Interviewer: The target is a possible transcriptional regulatory protein of the AsnC family, from Bacillota, perhaps just one domain of it.

Target sequence: MGVEAYRFAVNIEKKENKQAIKEKLLELGGILISEDVCGRINIDFCYEEGIIEVLMENPYEIHKELRGVENISNVKNQLRVYMRIAKPNSEKVIDKLMVLLSDINSYFGIKGILDLITGKKVDICDYTEFKNDFIKAKIEFETFYSGIPYPIKCHEVFPKYREIMGEK

Starting nanobody sequence: DVQLVESGGGVVQPGGSLRLSCVASGYTRHLHLMGWYRQAPGKEREKVAHIFGSRLTSYADSAKGRFTISRDESKNTVYLQMNSLRPEDTAAYYCRARDFSRSEEYWGQGTLVTVSS

In silico complex, binder last:
Amino acid sequence: MGVEAYRFAVNIEKKENKQAIKEKLLELGGILISEDVCGRINIDFCYEEGIIEVLMENPYEIHKELRGVENISNVKNQLRVYMRIAKPNSEKVIDKLMVLLSDINSYFGIKGILDLITGKKVDICDYTEFKNDFIKAKIEFETFYSGIPYPIKCHEVFPKYREIMGEK
Amino acid sequence: DVQLVESGGGVVQPGGSLRLSCVASGYTRHLHLMGWYRQAPGKEREKVAHIFGSRLTSYADSAKGRFTISRDESKNTVYLQMNSLRPEDTAAYYCRARDFSRSEEYWGQGTLVTVSS
């Protein structure tokens, strides 16, 4: 369902170069979480401020949520890297994300960034607006699910909330 | 320390052109975002154009089609080419840079652009 996560996709120039992207992400401090026989690769960037989860190729949850998002016809021969950040994480993690995106752009080239909730292209140069969109999503989520500590991964959010609320 | 020094401002007639430059000194490889803001008398400072890295650009609607931002990383310099200038472009133009590794923001002192007949 995904209400606990802020999600976006990064389009880079070399879609057939998934292994090179994986190796570079690990060199940049990513932690390999899984690599399965279907070619799905999960890498986490863990900071005190939060966790940036990187999903390469067609992760099942992101694919379902992208149904109905239009205008990807101009994204030819590009690899789409899916990223998510659990909303309870600190908004200070967005500065860490900007450093990561700068490195990805330097090594591979970024063609565009897509907000997977709104379907809108993200203007990375408008850092304040991008960070404010995360803060807004975080505030809305925390209206219903407060008190969840960070750093935290998306799949840990609701189990942690239940623990805090005394549910077994 | 990062210091930003703008140049290239001046007085020009409507329809004219100016090229602004901003030279950064210090640890320029940590300047992930650079760009230009402007402030006209009695108005709030507003975004004009920004560049992320060396090629991802963004423009305010008022600048699109007339202004071009570019960056020469070997000279630690960001440029704003302003064409088809209008009286409403009259403002002080400020260079801005952001170092996301240090969460630091830098501003120049500004350069004045006056567009009048």
């Amino acid at each position: 369902m995904g209400v606990e996560a802020y999600r976006f996709a990064v389009n880079i120039e070399k879609k057939e170069n998934k292994q090179a992207i994986k190796e570079k992400l690990l060199e940049l401090g990513g932690i390999l979480i899984s690599e399965d026989v279907c070619g799905r690769i999960n890498i986490d960037f863990c900071y005190e401020e939060g966790i940036i989860e990187v999903l390469m190729e067609n992760p099942y949850e992101i694919h379902k949520e992208l149904r109905g998002v239009e205008n990807i016809s101009n994204v030819k021969n590009q690899l789409r890297v899916y990223m998510r950040i659990a909303k309870p994480n600190s908004e200070k993690v967005i500065d860490k994300l900007m450093v990561l995106l700068s490195d990805i752009n330097s090594y591979f080239g970024i063609k565009g960034i897509l907000d997977l909730i709104t379907g809108k292209k993200v203007d990375i140069c408008d850092y304040t607006e991008f960070k404010n969109d995360f803060i807004k999503a975080k505030i809305e989520f925390e209206t219903f699910y407060s008190g969840i500590p960070y750093p935290i991964k998306c799949h840990e959010v609701f189990p942690k909330y239940r623990e805090i609320m005394g549910e077994k | 320390d990062v210091q930003l020094v703008e140049s290239g401002g001046g007085v020009v007639q409507p329809g004219g052109s100016l090229r602004l430059s901003c030279v950064a000194s210090g640890y320029t490889r940590h300047l992930h975002l650079m760009g230009w803001y402007r402030q006209a008398p009695g108005k709030e400072r507003e975004k004009v154009a920004h560049i992320f890295g060396s090629r991802l650009t963004s423009y305010a609607d008022s600048a699109k089609g007339r202004f071009t931002i570019s960056r020469d990383e070997s000279k630690n310099t960001v440029y704003l080419q302003m064409n088809s200038l209008r009286p409403e472009d009259t403002a002080a133009y400020y260079c801005r840079a952001r170092d996301f590794s240090r969460s630091e923001e830098y501003w120049g002192q500004g350069t004045l652009v006056t567009v009048s007949s």

Designer: All structures and outcomes here are computed predictions, and real binding may differ.

Interviewer: Numbering sequentially along each chain, the first variant takes the binder's serine 58 to lysine, in CDR2. What happens?

Designer: Predicted binding is greatly reduced. In the starting design, Ser58 hydrogen-bonds to the target's Asp123 and rests against its Cys125. Lysine might seem a natural partner for aspartate, but the model finds no convincing way to dock this variant, perhaps because the side chain is too long.

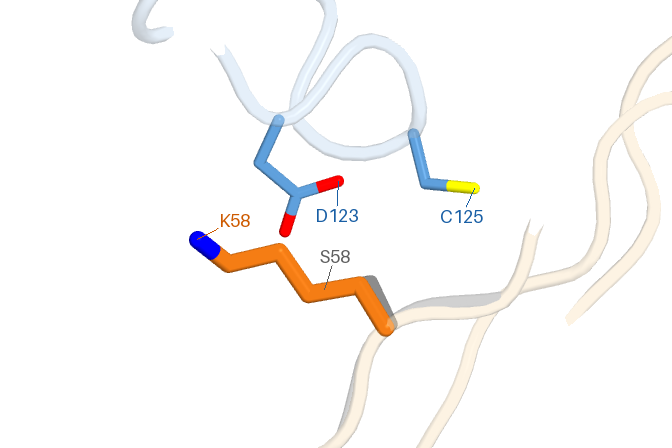
Serine 58 to lysine, overlaid on the earlier pose near target Asp123 and Cys125, with the old side chain gray, the new one orange and target residues blue. Here and below, any dashes link polar atoms that lie close in one sampled model; the text follows the consensus of the predictions, so the two can differ.

Interviewer: What about leucine 33 to methionine, in CDR1?

Designer: That is a much poorer predicted binder than the start. Leu33 also lies against the target's Cys125, and with methionine the complex has no reliable placement. Both side chains are hydrophobic, so leucine's compact, branched shape may be what matters.

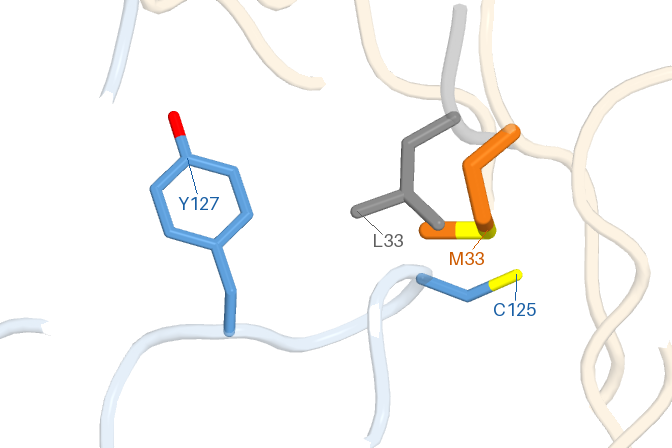
Leucine 33 to methionine, with target Cys125 and Tyr127.

Interviewer: And two CDR3 edits together, arginine 96 to glutamine and arginine 98 to methionine?

Designer: This variant is predicted to bind far more tightly and becomes the incumbent, carrying both edits forward. The binder's position 96 has no consistent contact with the target before or after. Its Arg98 forms a salt bridge with the target's Asp95 and packs against Tyr127, while methionine keeps only the packing.

Losing a salt bridge doesn't explain a gain. Methionine may suit the aromatic ring, or shedding two positive charges may help the loop, but neither edit can be credited alone.

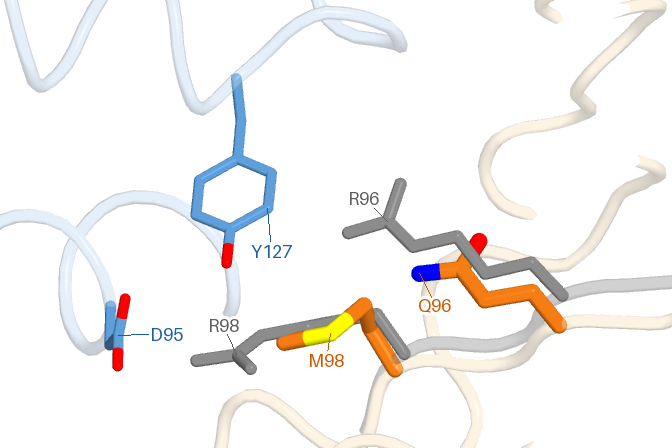
Arginine 96 to glutamine and arginine 98 to methionine, with target Asp95 and Tyr127.

Interviewer: On that incumbent, how does serine 58 to methionine fare?

Designer: It is much less likely to bind, by the model. Methionine touches the target's Asp123 and Cys125, but the serine's hydrogen bond is gone. A bulky, nonpolar group is probably a poor neighbor for a carboxylate that previously had a hydroxyl partner.

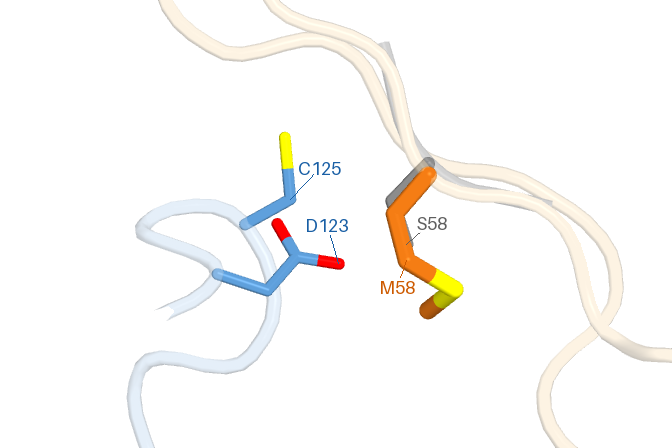
Serine 58 to methionine, with target Asp123 and Cys125.

Interviewer: Suppose CDR3 takes serine 103 to aspartate.

Designer: Predicted binding is sharply reduced. The binder's Ser103 hydrogen-bonds to the target's Asp95, and the edit replaces that pairing with two negative charges close together. Repulsion and the lost bond are the likely causes.

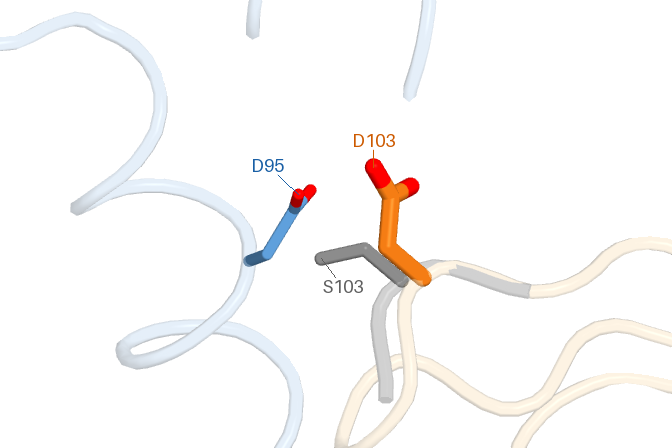
Serine 103 to aspartate, with target Asp95.

Interviewer: What does arginine 55 to glutamate do, in CDR2?

Designer: Predicted binding is essentially unchanged, so the incumbent keeps its arginine. Arg55 only grazes the target's Asn105, Phe108 and Gly109, whereas glutamate makes a hydrogen bond to Asn105. Any benefit from that bond may be offset by the cost of bringing a charged group against the surface.

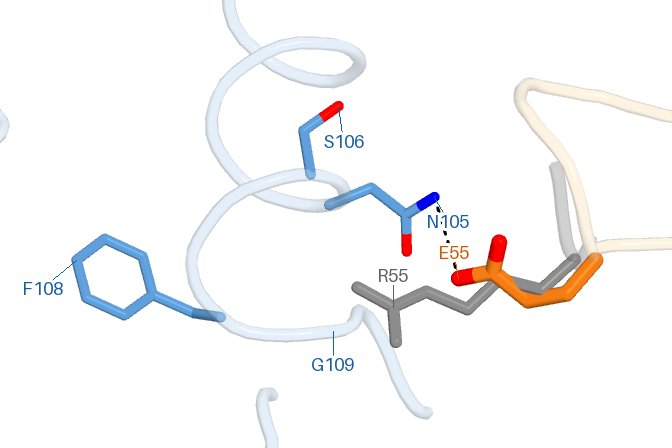
Arginine 55 to glutamate, with target Asn105, Phe108 and Gly109.

Interviewer: How about phenylalanine 100 to tyrosine, in CDR3?

Designer: The variant is predicted to bind far more weakly. The binder's Phe100 sits against the target's Asp95, Met98 and Tyr127. Tyrosine keeps the latter two but loses Asp95, and elsewhere the binder's Leu56 comes away from the target's Asn105. The added hydroxyl seems to shift how the nanobody sits.

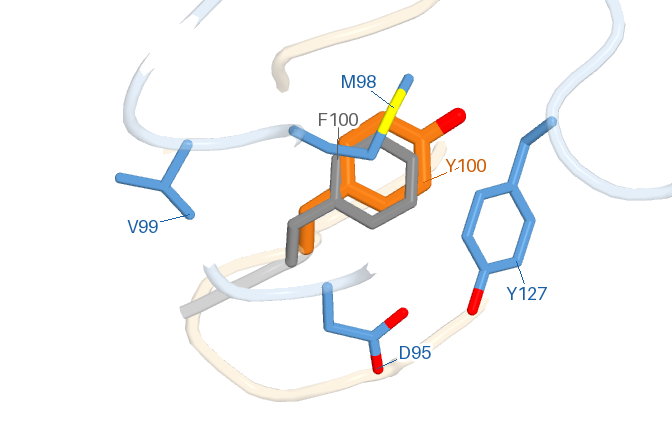
Phenylalanine 100 to tyrosine, with target Asp95, Met98 and Tyr127.

Interviewer: And phenylalanine 100 to valine?

Designer: Against the incumbent, predicted binding is greatly reduced. No dependable pose emerges. Valine is hydrophobic, but probably too short to span the target's Asp95, Met98 and Tyr127 as the ring does.

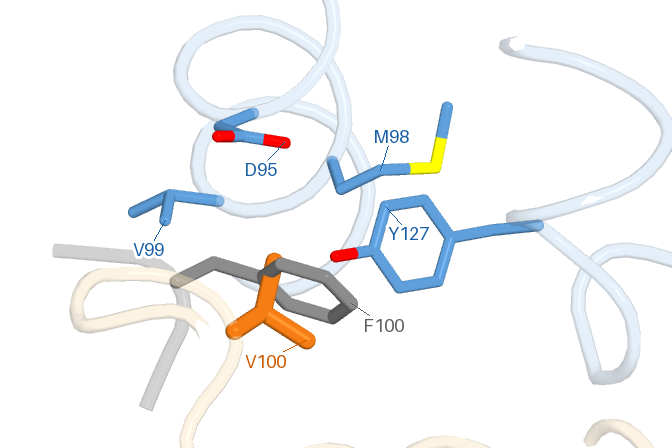
Phenylalanine 100 to valine, with target Asp95, Met98 and Tyr127.

Interviewer: What if CDR2 takes both phenylalanine 52 to proline and arginine 55 to glutamate?

Designer: The pair makes a far poorer predicted binder. In the incumbent, Phe52 nestles among the target's Met98, Leu101, Ser102 and Ile124, while Arg55 merely brushes the surface. With both edits, the model cannot settle on a complex. Glutamate alone makes little difference, so suspicion falls on proline, which removes the ring and constrains the backbone.

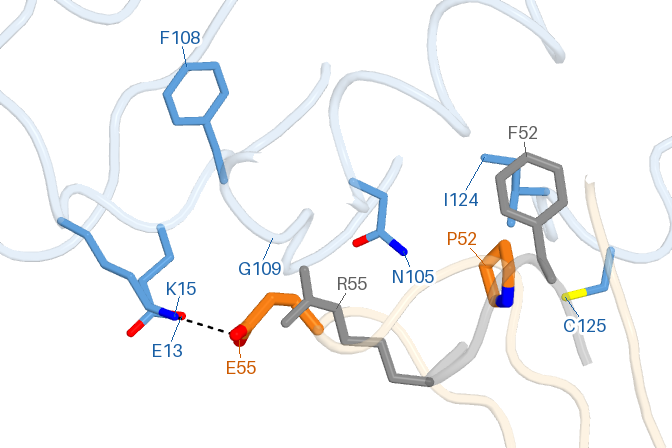
Phenylalanine 52 to proline and arginine 55 to glutamate, with target residues including Asn105, Ile124 and Cys125.

Interviewer: Back in CDR1, what comes of leucine 33 to tyrosine?

Designer: By the model, this variant is much less likely to bind. Leucine's fit against the target's Cys125 gives way to an uncertain pose. Taken with methionine, this suggests a snug spot that suits neither a longer chain nor a broad ring.

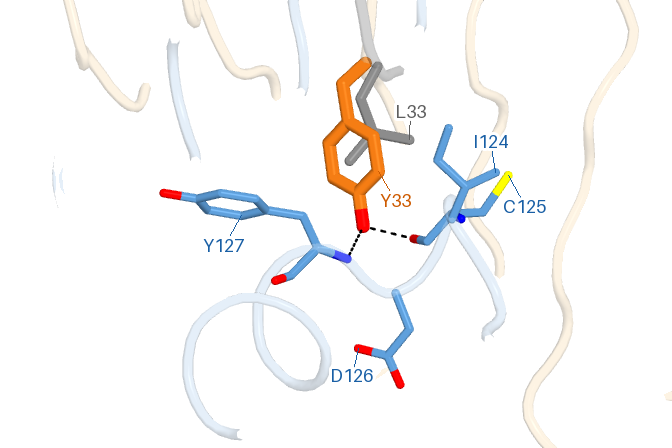
Leucine 33 to tyrosine, with target Ile124, Cys125, Asp126 and Tyr127.

Interviewer: How does serine 58 to asparagine compare with the incumbent?

Designer: It is predicted to bind more weakly, though the drop is less severe than with lysine or methionine. Asparagine keeps the hydrogen bond to the target's Asp123 and the contact with Cys125, and also presses against Asp123. No contact is lost to explain the decline. Since all three replacements are larger than serine, crowding is a reasonable guess.

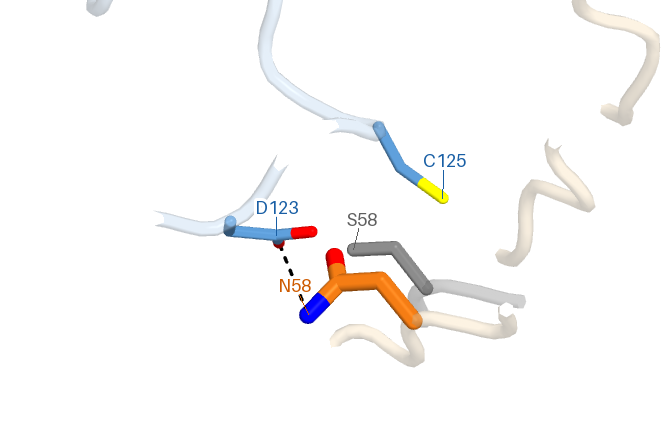
Serine 58 to asparagine, with target Asp123 and Cys125.

Interviewer: What is the result of phenylalanine 100 to serine?

Designer: Predicted binding is heavily reduced. The model has no firm placement for this nanobody. A small polar side chain presumably leaves uncovered the surface that phenylalanine buries on the target's Met98 and Tyr127.

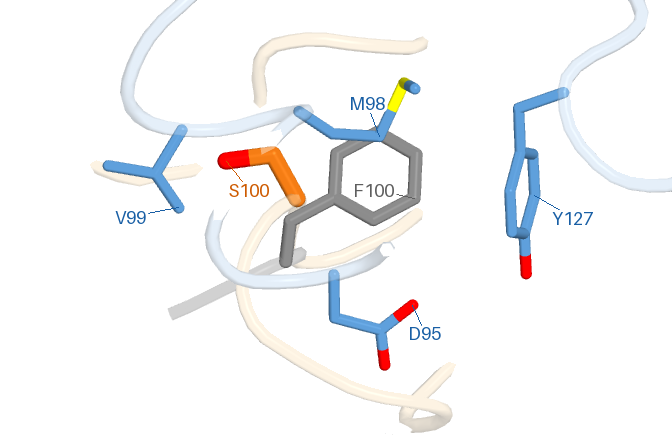
Phenylalanine 100 to serine, overlaid on the earlier pose, with target Asp95, Met98 and Tyr127.

Interviewer: And isoleucine 51 to phenylalanine in CDR2, combined with phenylalanine 100 to asparagine?

Designer: That is a much poorer predicted binder too. The incumbent's Ile51 only skims the target's Cys125, while Phe100 packs across Asp95, Met98 and Tyr127. The variant has no trustworthy pose. Losing the ring at 100 would fit the other results there, but the new bulk at 51 could also contribute.

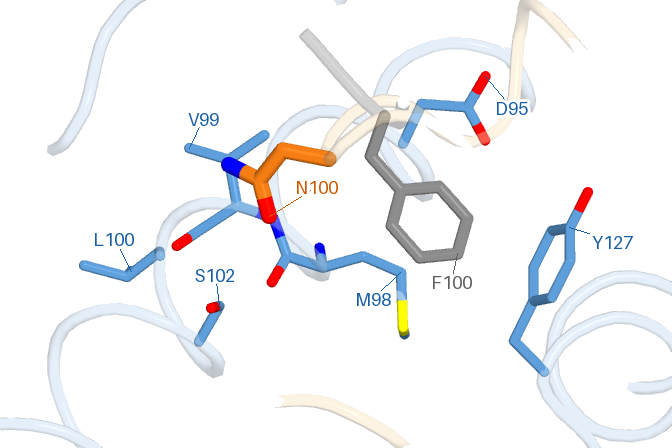
Phenylalanine 100 to asparagine, one of the variant's two edits, overlaid on the earlier pose near target Asp95, Met98 and Tyr127.

Interviewer: What about histidine 50 to asparagine with phenylalanine 52 to isoleucine, both in CDR2?

Designer: Together they are predicted to bind far more weakly. Like His50, Asn50 lies against the target's Cys125, and it adds a hydrogen bond to that residue's backbone. Ile52 keeps the target's Ser102 and Ile124 and picks up Cys125, but no longer reaches Met98 or Leu101. Lost packing on that helix may outweigh the new bond, although the two edits' effects can't be separated.

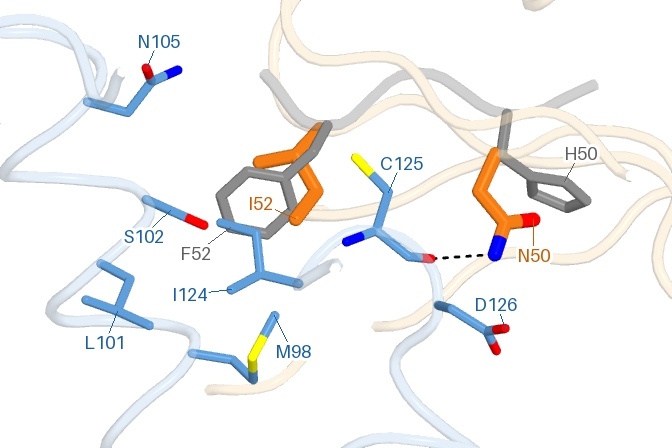
Histidine 50 to asparagine and phenylalanine 52 to isoleucine, with target Met98, Leu101, Ser102, Ile124 and Cys125.

Interviewer: And phenylalanine 52 to tyrosine, on its own?

Designer: Predicted binding is greatly reduced. Tyrosine still packs against the target's Met98, Ser102 and Ile124, and gains hydrogen bonds to the backbone of Met98 and Ser102, but it loses Leu101. Elsewhere, the binder's His32 gains contact with the target's Val99, and His50 bonds to the backbone of Cys125.

Those additions make the outcome hard to read from contacts alone. Possibly the hydroxyl is costly to bury and moves the ring out of its best hydrophobic fit.

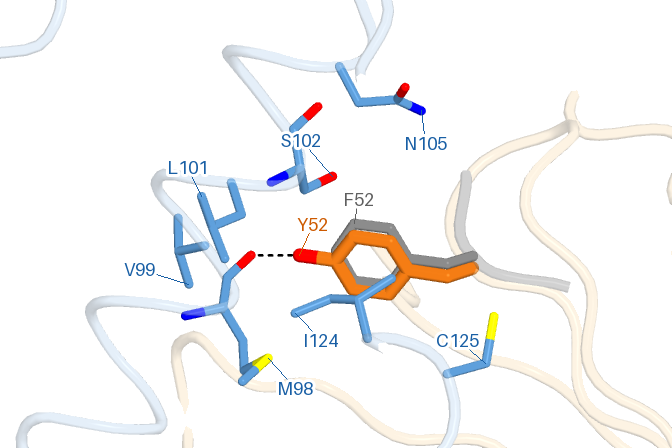
Phenylalanine 52 to tyrosine, with target Met98, Leu101, Ser102 and Ile124.

Interviewer: What happens with arginine 55 to asparagine?

Designer: Predicted binding is greatly improved, and this variant becomes the incumbent. In place of arginine's glancing contacts, Asn55 makes a hydrogen bond to the target's Asn105. Glutamate bonds to the same residue without any gain, so a bond alone can't be the explanation. A short, neutral amide may make it with less loss of flexibility and without having to accommodate a charge.

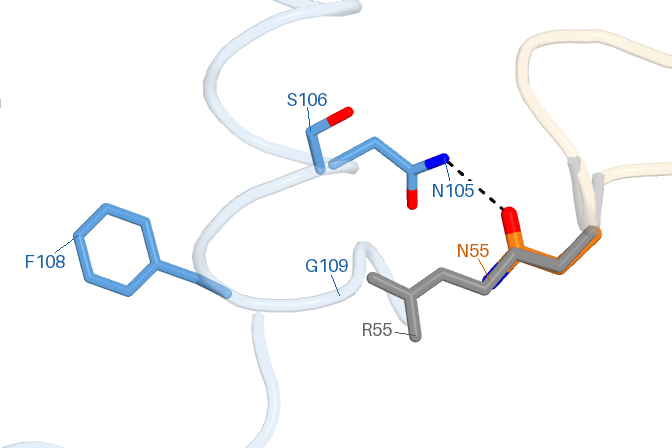
Arginine 55 to asparagine, with target Asn105, Phe108 and Gly109.

Interviewer: From there, how do phenylalanine 52 to proline and serine 58 to asparagine fare together?

Designer: The variant is far less likely to bind, by the model, and the incumbent stands. Phe52's packing among the target's Met98, Leu101, Ser102 and Ile124 and Ser58's bond to Asp123 give way to a complex the model cannot place with confidence. Asn58 is unfavorable alone, and proline appears in another variant with no settled pose, so both may contribute.

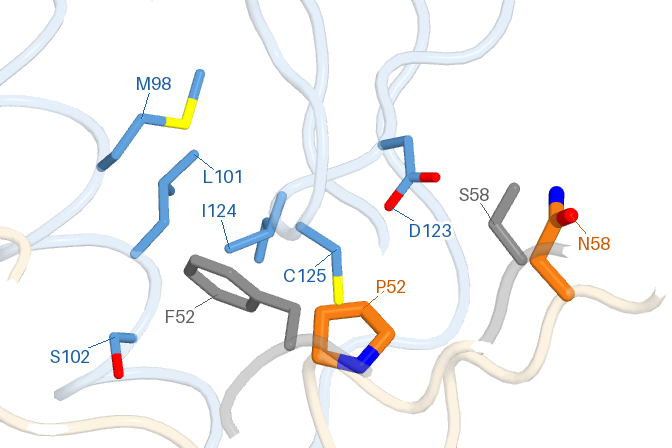
Phenylalanine 52 to proline and serine 58 to asparagine, with target Met98, Leu101, Ser102, Asp123, Ile124 and Cys125.

Interviewer: Which design is best overall?

Designer: The one carrying arginine 55 to asparagine, arginine 96 to glutamine and arginine 98 to methionine. It is predicted to bind far more tightly than the start, with a confidently modelled interface.

Final nanobody sequence: DVQLVESGGGVVQPGGSLRLSCVASGYTRHLHLMGWYRQAPGKEREKVAHIFGSNLTSYADSAKGRFTISRDESKNTVYLQMNSLRPEDTAAYYCQAMDFSRSEEYWGQGTLVTVSS

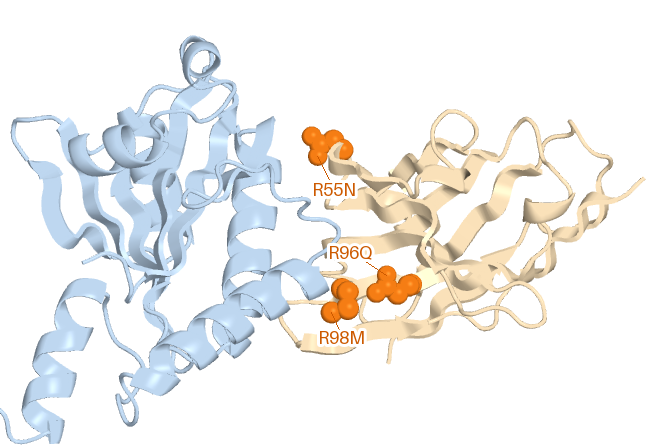
The whole final complex, with the target pale blue, the binder pale orange and the side chains that differ from the start as orange spheres.

Interviewer: So what does this target want from a binder?

Designer: The predictions favor phenylalanine at the binder's positions 52 and 100. The first fits between the target's helix, around Met98 to Ser102, and its loop residue Ile124. The second covers Asp95, Met98 and Tyr127. Around the target's Cys125, they favor keeping the binder's compact Leu33, with His50 alongside.

For polar contacts, they favor small, neutral side chains: the binder's Ser58 for the target's Asp123, Ser103 for Asp95, and Asn55 for Asn105. In CDR3, Gln96 and Met98 are preferred as a pair over the two arginines, with the methionine against the target's Tyr127. The binder's His32 and Leu56 add packing, and its framework Lys47 forms a salt bridge with the target's Asp126, though no variant tests those three.

The predictions argue against shrinking either phenylalanine or giving it a hydroxyl, putting longer or bulkier residues at the binder's 33 or 58, and placing a negative charge beside the target's Asp95. Extra hydrogen bonds help little in the model when they come at the expense of a well-fitted ring.